# Substitutions in a nanobody against a WbqC family protein

The target is a WbqC family protein from Bacteroidota.

Target sequence: MISSSIPFPPVAWWVYACKAQTVTFDIAEHYQKMSYRNRYYLAAPEGKLLMSLPLEQGRNQRVAVKEVRLSDRADWQGNHWKTIVSLYGRSPFFEYFEHQFRPLFEQKADRLHEWNIAGIRLVDQVLRLELSFAETEVYTKTYPDDITDLREQFKPQQDDPLAVTPYYQVFEDRTGFLPNCSVLDLLFCEGMHAREILKGF

Starting nanobody, numbered sequentially along the chain: DVQLVESGGGLVQPGGSLRLSCVASGFTLRLHLMGWVRQAPGKGLEWVSEIGYKDNTNYADSVKGRFAISRDNAKNTLYLQMNRLKPEDTAVYYCARGEVEDLDFDYAGQGTQVTVSS

Predicted starting complex, target first:
């Protein structure tokens, strides 16, 4: 499949990734504002919480994703990690995965796509999904129908292209099941059973 | 429908204070990165302040120590307390949802005029 680089993509994205086995990241595409390219959802007691990666000022619409840099203006990595701990510290499996994910939020990140792909590779490694990853060199507008192109299929505040079967969530007694959350929500709530959920579609 | 409605602007003398309010509807304010931007006469948008889920706040250098962003989650309302106001703080102030420091936001209100003049 072909996809944008996305920070901790929604669960449905991983279902597509497991079916395709090979994920090619389009780092040659132009950056798009208000997209999953710098955003992910967590499950909070109030509902779905939108996490955003701040970008360096001076971007324009013609900037390739591979050229997009993360801001260093605020400790966004520290703030994201504190939020994750607050929301998932009581989840069944957070303690098991904490030490593997913490370095992503402690080591200074520079480029958006590198941080996004590092997070994706870590989840693949942790869940033993054995996915193959590649990156584009040149932007291609249209792919053949036999290639799954997801670059425009995942949008914040819209339904994902695939409805995920409900799984346990920390605050489900207050909110009901919150669809379209990050794979982190699935991982911390279901542990290694997340692998079976992703592959059982 | 998402709406942001600012209020609390007005005319104030240098050294004075104002408190701006922004009532949000159509979404839960705490679940989004929120902030304030301003536009002085004949100028572009300038970032002022932002607040995140954990009440983590950030400020432009020009307002740091004088302005305080806060929110009341029960009222779905964002605030900007502005102290020791200066003539250069004269602008239309907008409440915005998104990465406000980056001026990368999807919604803003109609604005409220703040005028600092002797």
């Amino acid at each position: 499949m072909i996809s944008s680089s996305i920070p901790f993509p929604p669960v449905a994205w991983w279902v597509y990734a497991c079916k395709a086995q090979t994920v090619t990241f389009d780092i040659a595409e132009h950056y798009q504002k208000m997209s999953y390219r710098n955003r992910y959802y967590l499950a909070a007691p109030e509902g779905k919480l939108l996490m955003s990666l701040p970008l360096e000022q001076g971007r324009n619409q013609r900037v390739a994703v591979k050229e997009v840099r993360l801001s260093d203006r605020a400790d966004w990595q520290g703030n994201h990690w504190k939020t994750i701990v607050s929301l998932y510290g009581r989840s069944p499996f957070f303690e098991y995965f904490e030490h593997q994910f913490r370095p992503l939020f402690e080591q200074k990140a520079d480029r958006l796509h590198e941080w996004n792909i590092a997070g994706i590779r870590l989840v693949d490694q942790v869940l033993r999904l054995e996915l193959s990853f590649a990156e584009t060199e040149v932007y291609t507008k249209t792919y053949p129908d036999d290639i799954t192109d997801l670059r425009e299929q995942f949008k914040p505040q819209q339904d994902d292209p695939l409805a995920v079967t409900p799984y346990y969530q920390v605050f489900e007694d207050r909110t009901g099941f919150l669809p379209n959350c990050s794979v982190l929500d699935l991982l911390f709530c279901e542990g290694m059973h997340a692998r079976e959920i992703l592959k059982g579609f | 429908d998402v709406q942001l409605v600012e209020s609390g602007g007005g005319l104030v003398q240098p050294g004075g204070s104002l408190r701006l309010s922004c009532v949000a509807s159509g979404f839960t304010l705490r679940l989004h990165l929120m902030g304030w931007v301003r536009q002085a006469p004949g100028k572009g948008l300038e970032w002022v302040s932002e607040i995140g889920y954990k009440d983590n706040t950030n400020y432009a250098d020009s307002v740091k120590g004088r302005f305080a962003i806060s929110r009341d989650n029960a009222k779905n309302t964002l605030y900007l307390q502005m102290n020791r106001l200066k003539p250069e703080d004269t602008a239309v102030y907008y409440c915005a949802r998104g990465e406000v420091e980056d001026l990368d936001f999807d919604y803003a209100g109609q604005g409220t005029q703040v005028t600092v003049s002797s």

Every structure and outcome here is a prediction, and none comes from a measurement.

## L to R at position 31, H to F at 32, E to L at 99

Do these substitutions improve predicted binding, or are they a liability?

Result: They are a large liability. In the starting binder, L31 rests against target residues E46 through L49, H32 sits at the interface's edge, and E99 forms a salt bridge with target R39. The variant cannot be placed reliably on the target, and no single substitution can be blamed.

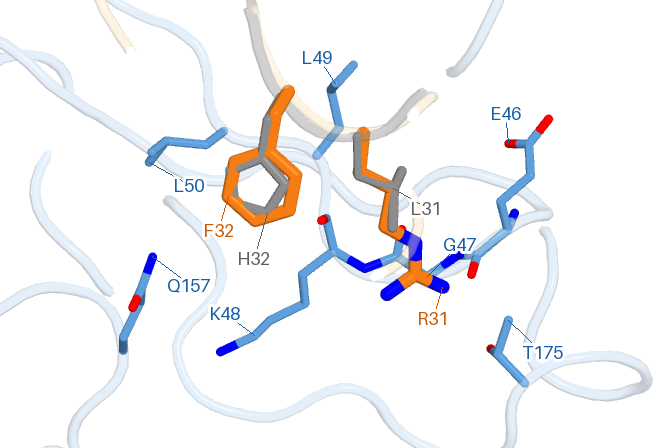
L to R at position 31 and H to F at 32, overlaid on the earlier pose near target E46 through L50, with old side chains gray, new ones orange and target residues blue. These views use one predicted model apiece and draw its polar contacts as dashes; the text goes by what most predictions agree on, which may be fewer bonds.

## L to P at position 33

Does this substitution raise the binder's predicted affinity?

Result: No, it drops sharply. Binder L33 has no lasting contact with the target, yet the proline variant finds no dependable pose. The contacts do not explain why.

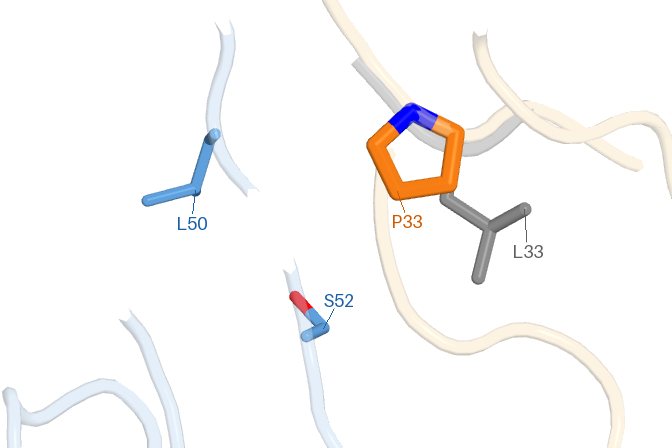
L to P at position 33, overlaid on the earlier pose near target L50 and S52.

## K to L at position 54

Does this variant hold the target more tightly?

Result: Seemingly yes; its modelled grip is far stronger. Binder K54 lies against target T83 and hydrogen-bonds to S86, whereas leucine rests on target K82. Removing a positive charge near that lysine, while offering a nonpolar surface to its hydrocarbon stem, plausibly outweighs the lost bond. Elsewhere, binder D104 switches its salt bridge from target R39 to K33. This becomes the working design.

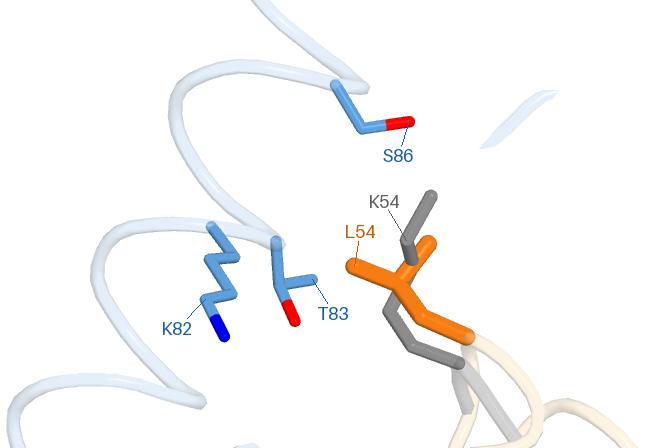
K to L at position 54, with target K82, T83 and S86.

## L to T at position 31

Does threonine here help predicted binding, or hurt it?

Result: It hurts. Binder T31 keeps the backbone hydrogen bond to target L50 and still touches E46 and L49, but loses leucine's packing against G47 and K48. The shorter, more polar side chain probably covers this stretch less well.

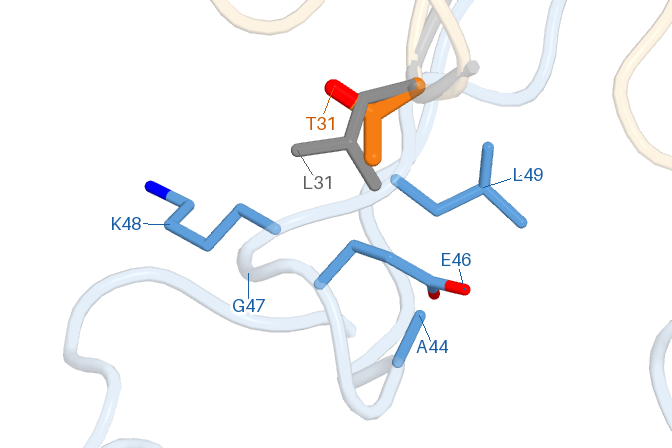
L to T at position 31, with target A44 and E46 through L49.

## R to Y at position 30, L to N at 31, Y to K at 53

Can you tell whether this trio improves affinity?

Result: Predicted affinity falls steeply. In the working design, all three residues meet target E46: R30 through a salt bridge, L31 through packing and Y53 through packing and a hydrogen bond. The variant has no reliable placement, perhaps because so much of one patch changes at once.

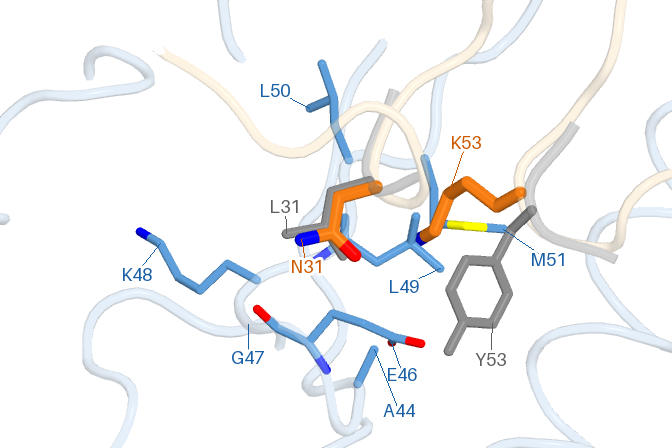
Y to K at position 53 and L to N at 31, overlaid on the earlier pose near target A44, E46 and L49.

## L to P at position 33, D to T at 102, Y to N at 107

Does this variant take a firmer hold?

Result: Seemingly yes; its predicted hold tightens. Binder P33 now nestles against target L50. Binder T102 gives up aspartate's hydrogen bond to the backbone of target L55, and position 107 makes no stable contact before or after.

Proline alone is very costly in the starting binder, so its effect appears to depend on the rest of the sequence. All three substitutions enter the working design, with their separate contributions unknown.

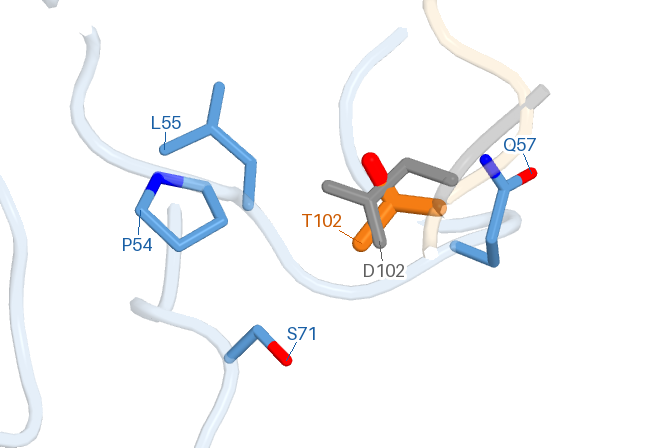
D to T at position 102, with target P54, L55, Q57 and S71.

## R to Q at position 30, Y to R at 53, D to R at 104

Are these substitutions an asset to predicted binding, or a liability?

Result: They are a severe liability. Binder R30 and Y53, both partners of target E46, are replaced, and no trustworthy pose emerges. Binder D104 only grazes target K33 and M34, but arginine there could add repulsion from the lysine.

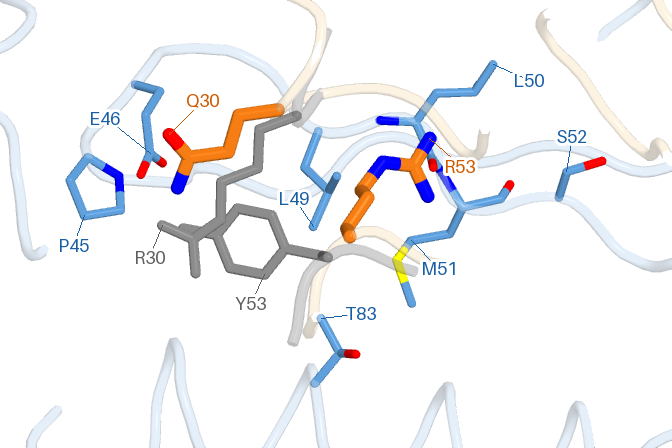
Y to R at position 53 and R to Q at 30, overlaid on the earlier pose near target E46, L49 and T83.

## E to K at position 101

Does reversing this charge improve affinity?

Result: No, computed affinity drops a long way. Binder E101 forms a salt bridge with target R73. Lysine still lies against that arginine and hydrogen-bonds to its backbone, but trading opposite charges for like ones is the likely cost.

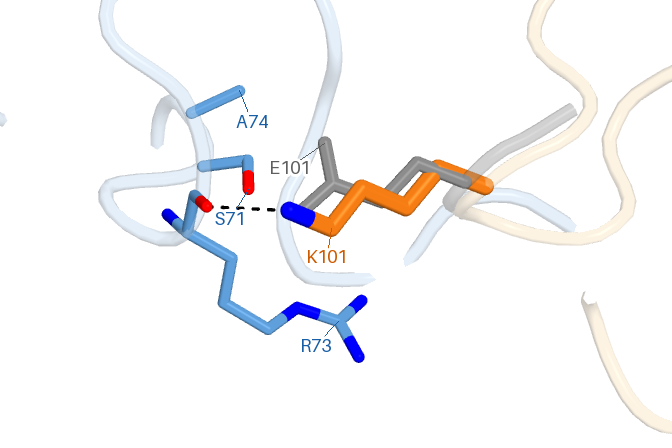
E to K at position 101, with target S71, R73 and A74.

## N to L at position 56, T to S at 102, N to Y at 107

Does this variant cling more tightly?

Result: Seemingly yes; predicted binding strengthens. Binder N56 only brushes target N79, while leucine packs against both N79 and K82 on the helix. Binder S102 recovers the hydrogen bond to the backbone of target L55, and the restored Y107 makes no lasting contact. Binder Y53 also gains contact with target T83. Any of these gains may contribute, and the working design takes all three substitutions.

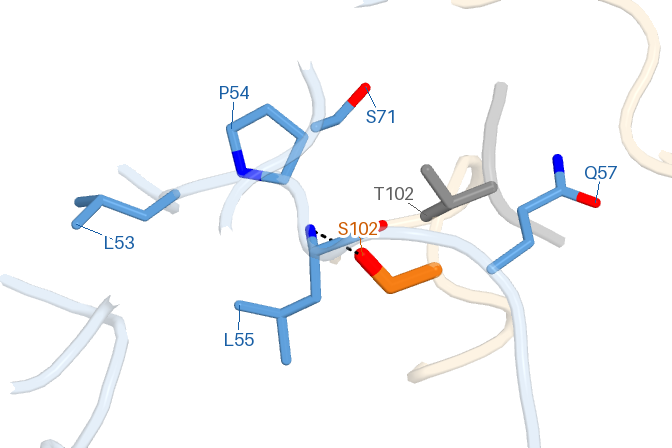
T to S at position 102, with target P54, L55, Q57 and S71.

## P to R at position 33, L to N at 56, S to D at 102

Does this combination improve modelled binding, or weaken it?

Result: It weakens it greatly. Binder R33 loses proline's packing against target L50, and binder N56 loses leucine's against N79 and K82. Binder D102 keeps the bond to target L55 and adds a salt bridge with R73, which apparently cannot rescue the combination.

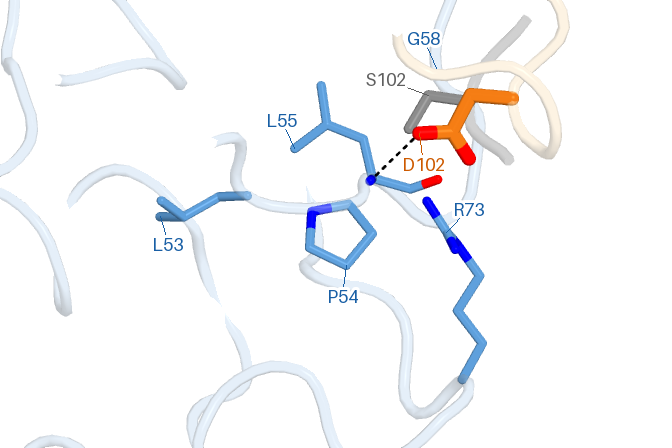
S to D at position 102, with target P54, L55 and R73.

## Y to L at position 53

Would you expect leucine here to raise affinity?

Result: Predicted affinity is far lower. Binder Y53 spans target A44, E46, L49, T83 and L87, and hydrogen-bonds to E46. Leucine keeps L49 but otherwise meets target M51, N79 and H80, while neighbouring binder L54 leaves target T83 and S86. Tyrosine's broad ring and hydroxyl seem to hold this loop in place.

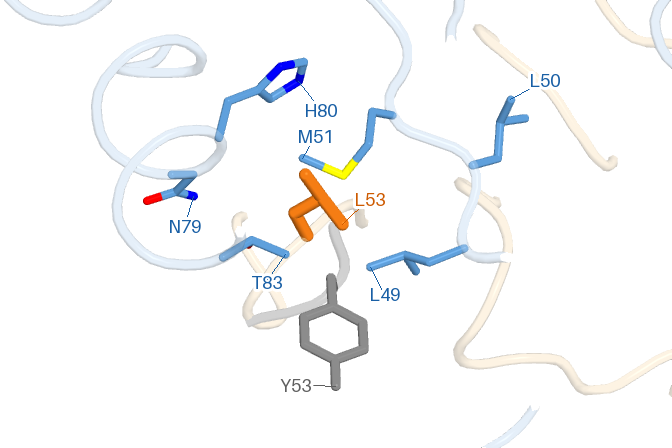
Y to L at position 53, with the old binder overlaid on the new pose near target L49, M51, N79 and H80.

## S to D at position 102

Does this substitution alone tighten the binder's grip?

Result: Seemingly not; the modelled grip loosens greatly. Both residues touch target L55 and hydrogen-bond to its backbone, so local contacts do not explain the gap. Elsewhere, binder W47, Y53 and N58 lose their packing against target R73, T83 and A74, respectively, which may reflect a shifted fit.

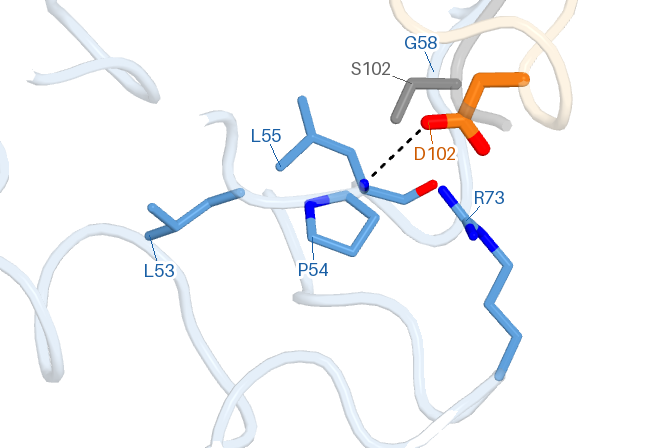
S to D at position 102, with target L53, P54, L55, G58 and R73.

## H to Y at position 32

Does tyrosine improve predicted binding, or is it a liability?

Result: Neither; it is about neutral. Binder H32 skims target Q157, whereas tyrosine leans on target L50, and binder D106 gains a hydrogen bond to Q157. The added contacts bring no clear benefit, and the working design keeps histidine.

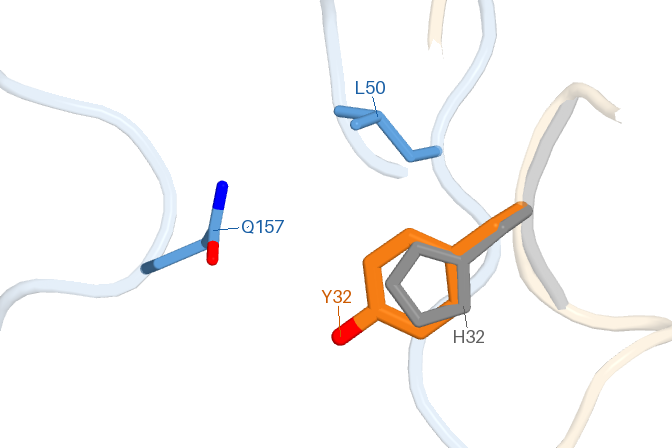
H to Y at position 32, with target L50 and Q157.

## R to N at position 30, G to K at 98, S to N at 102

Do these substitutions increase affinity for the target?

Result: No, predicted affinity falls heavily. Binder N30 loses the salt bridge to target E46, and binder N102 touches target L55 without serine's hydrogen bond. Binder K98 reaches target L50 but puts a positive charge near R39, which glycine hardly touches. Each could contribute to the drop.

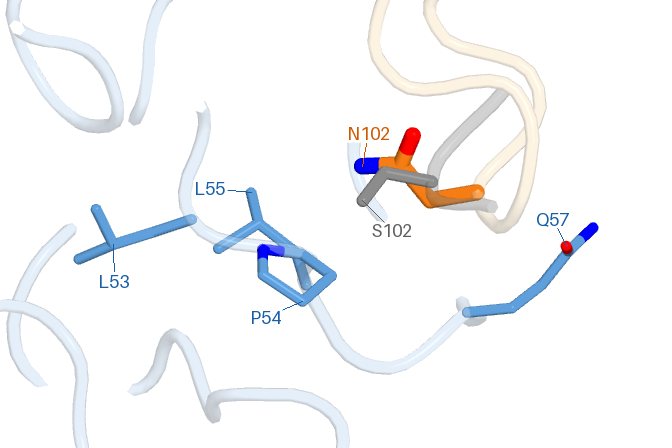
S to N at position 102, with target L53, P54, L55 and Q57.

## P to I at position 33, L to N at 56, S to T at 102

Does this variant hold on more firmly?

Result: Seemingly not; its computed hold is much weaker. Binder I33 loses proline's contact with target L50, binder N56 retains only a light touch on target N79, and binder T102 lacks the bond to target L55. The losses come together, so their costs cannot be separated.

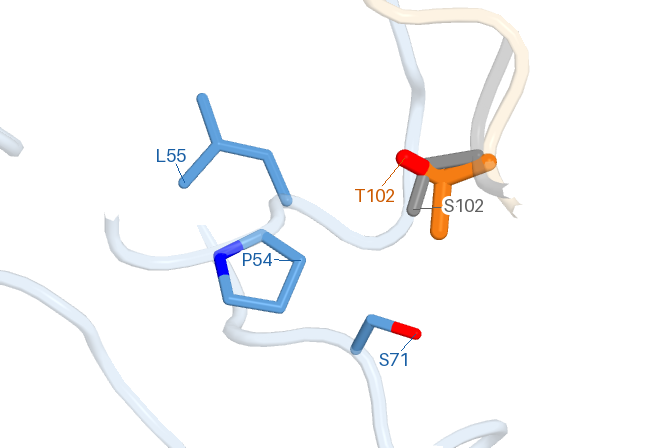
S to T at position 102, with the old binder overlaid on the new pose near target P54, L55 and S71.

## What this target wants from a binder

The best design overall: DVQLVESGGGLVQPGGSLRLSCVASGFTLRLHPMGWVRQAPGKGLEWVSEIGYLDLTNYADSVKGRFAISRDNAKNTLYLQMNRLKPEDTAVYYCARGEVESLDFDYAGQGTQVTVSS

It carries L to P at position 33, K to L at 54, N to L at 56 and D to S at 102. It is predicted to bind far better than the start, with a confidently modelled interface.

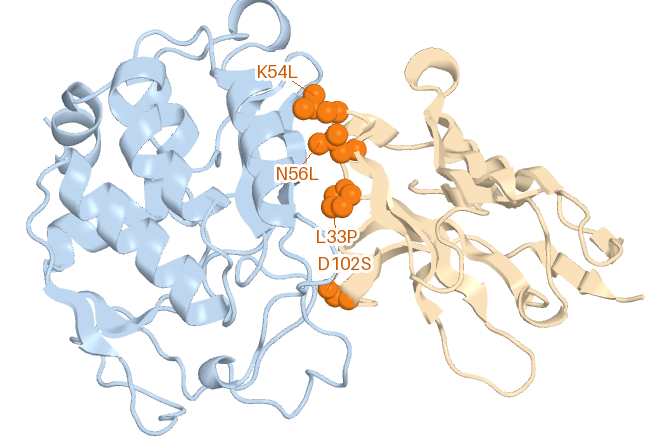
The whole final complex, with the target pale blue, the binder pale orange and side chains that differ from the start as orange spheres.

Around target E46 through L50, the predictions favor leucine over threonine at binder position 31 and tyrosine over leucine at 53. Along the target helix bearing K82, they strongly favor leucine over lysine at 54. Binder R30, P33 and L56 add a salt bridge and packing, though their support comes only from combined substitutions, and proline's value depends on context.

In the binder's long third loop, the predictions favor glutamate at 101 near target R73, and a small, neutral serine at 102 to hydrogen-bond with the backbone of target L55. Binder E99 and D104 engage target S52 and R39, respectively, but neither is varied alone. Position 32 accepts histidine or tyrosine.

The predictions argue against positive charges beside target K82, R73 and possibly R39, against aspartate in place of binder S102, and against replacing several partners of target E46 at once.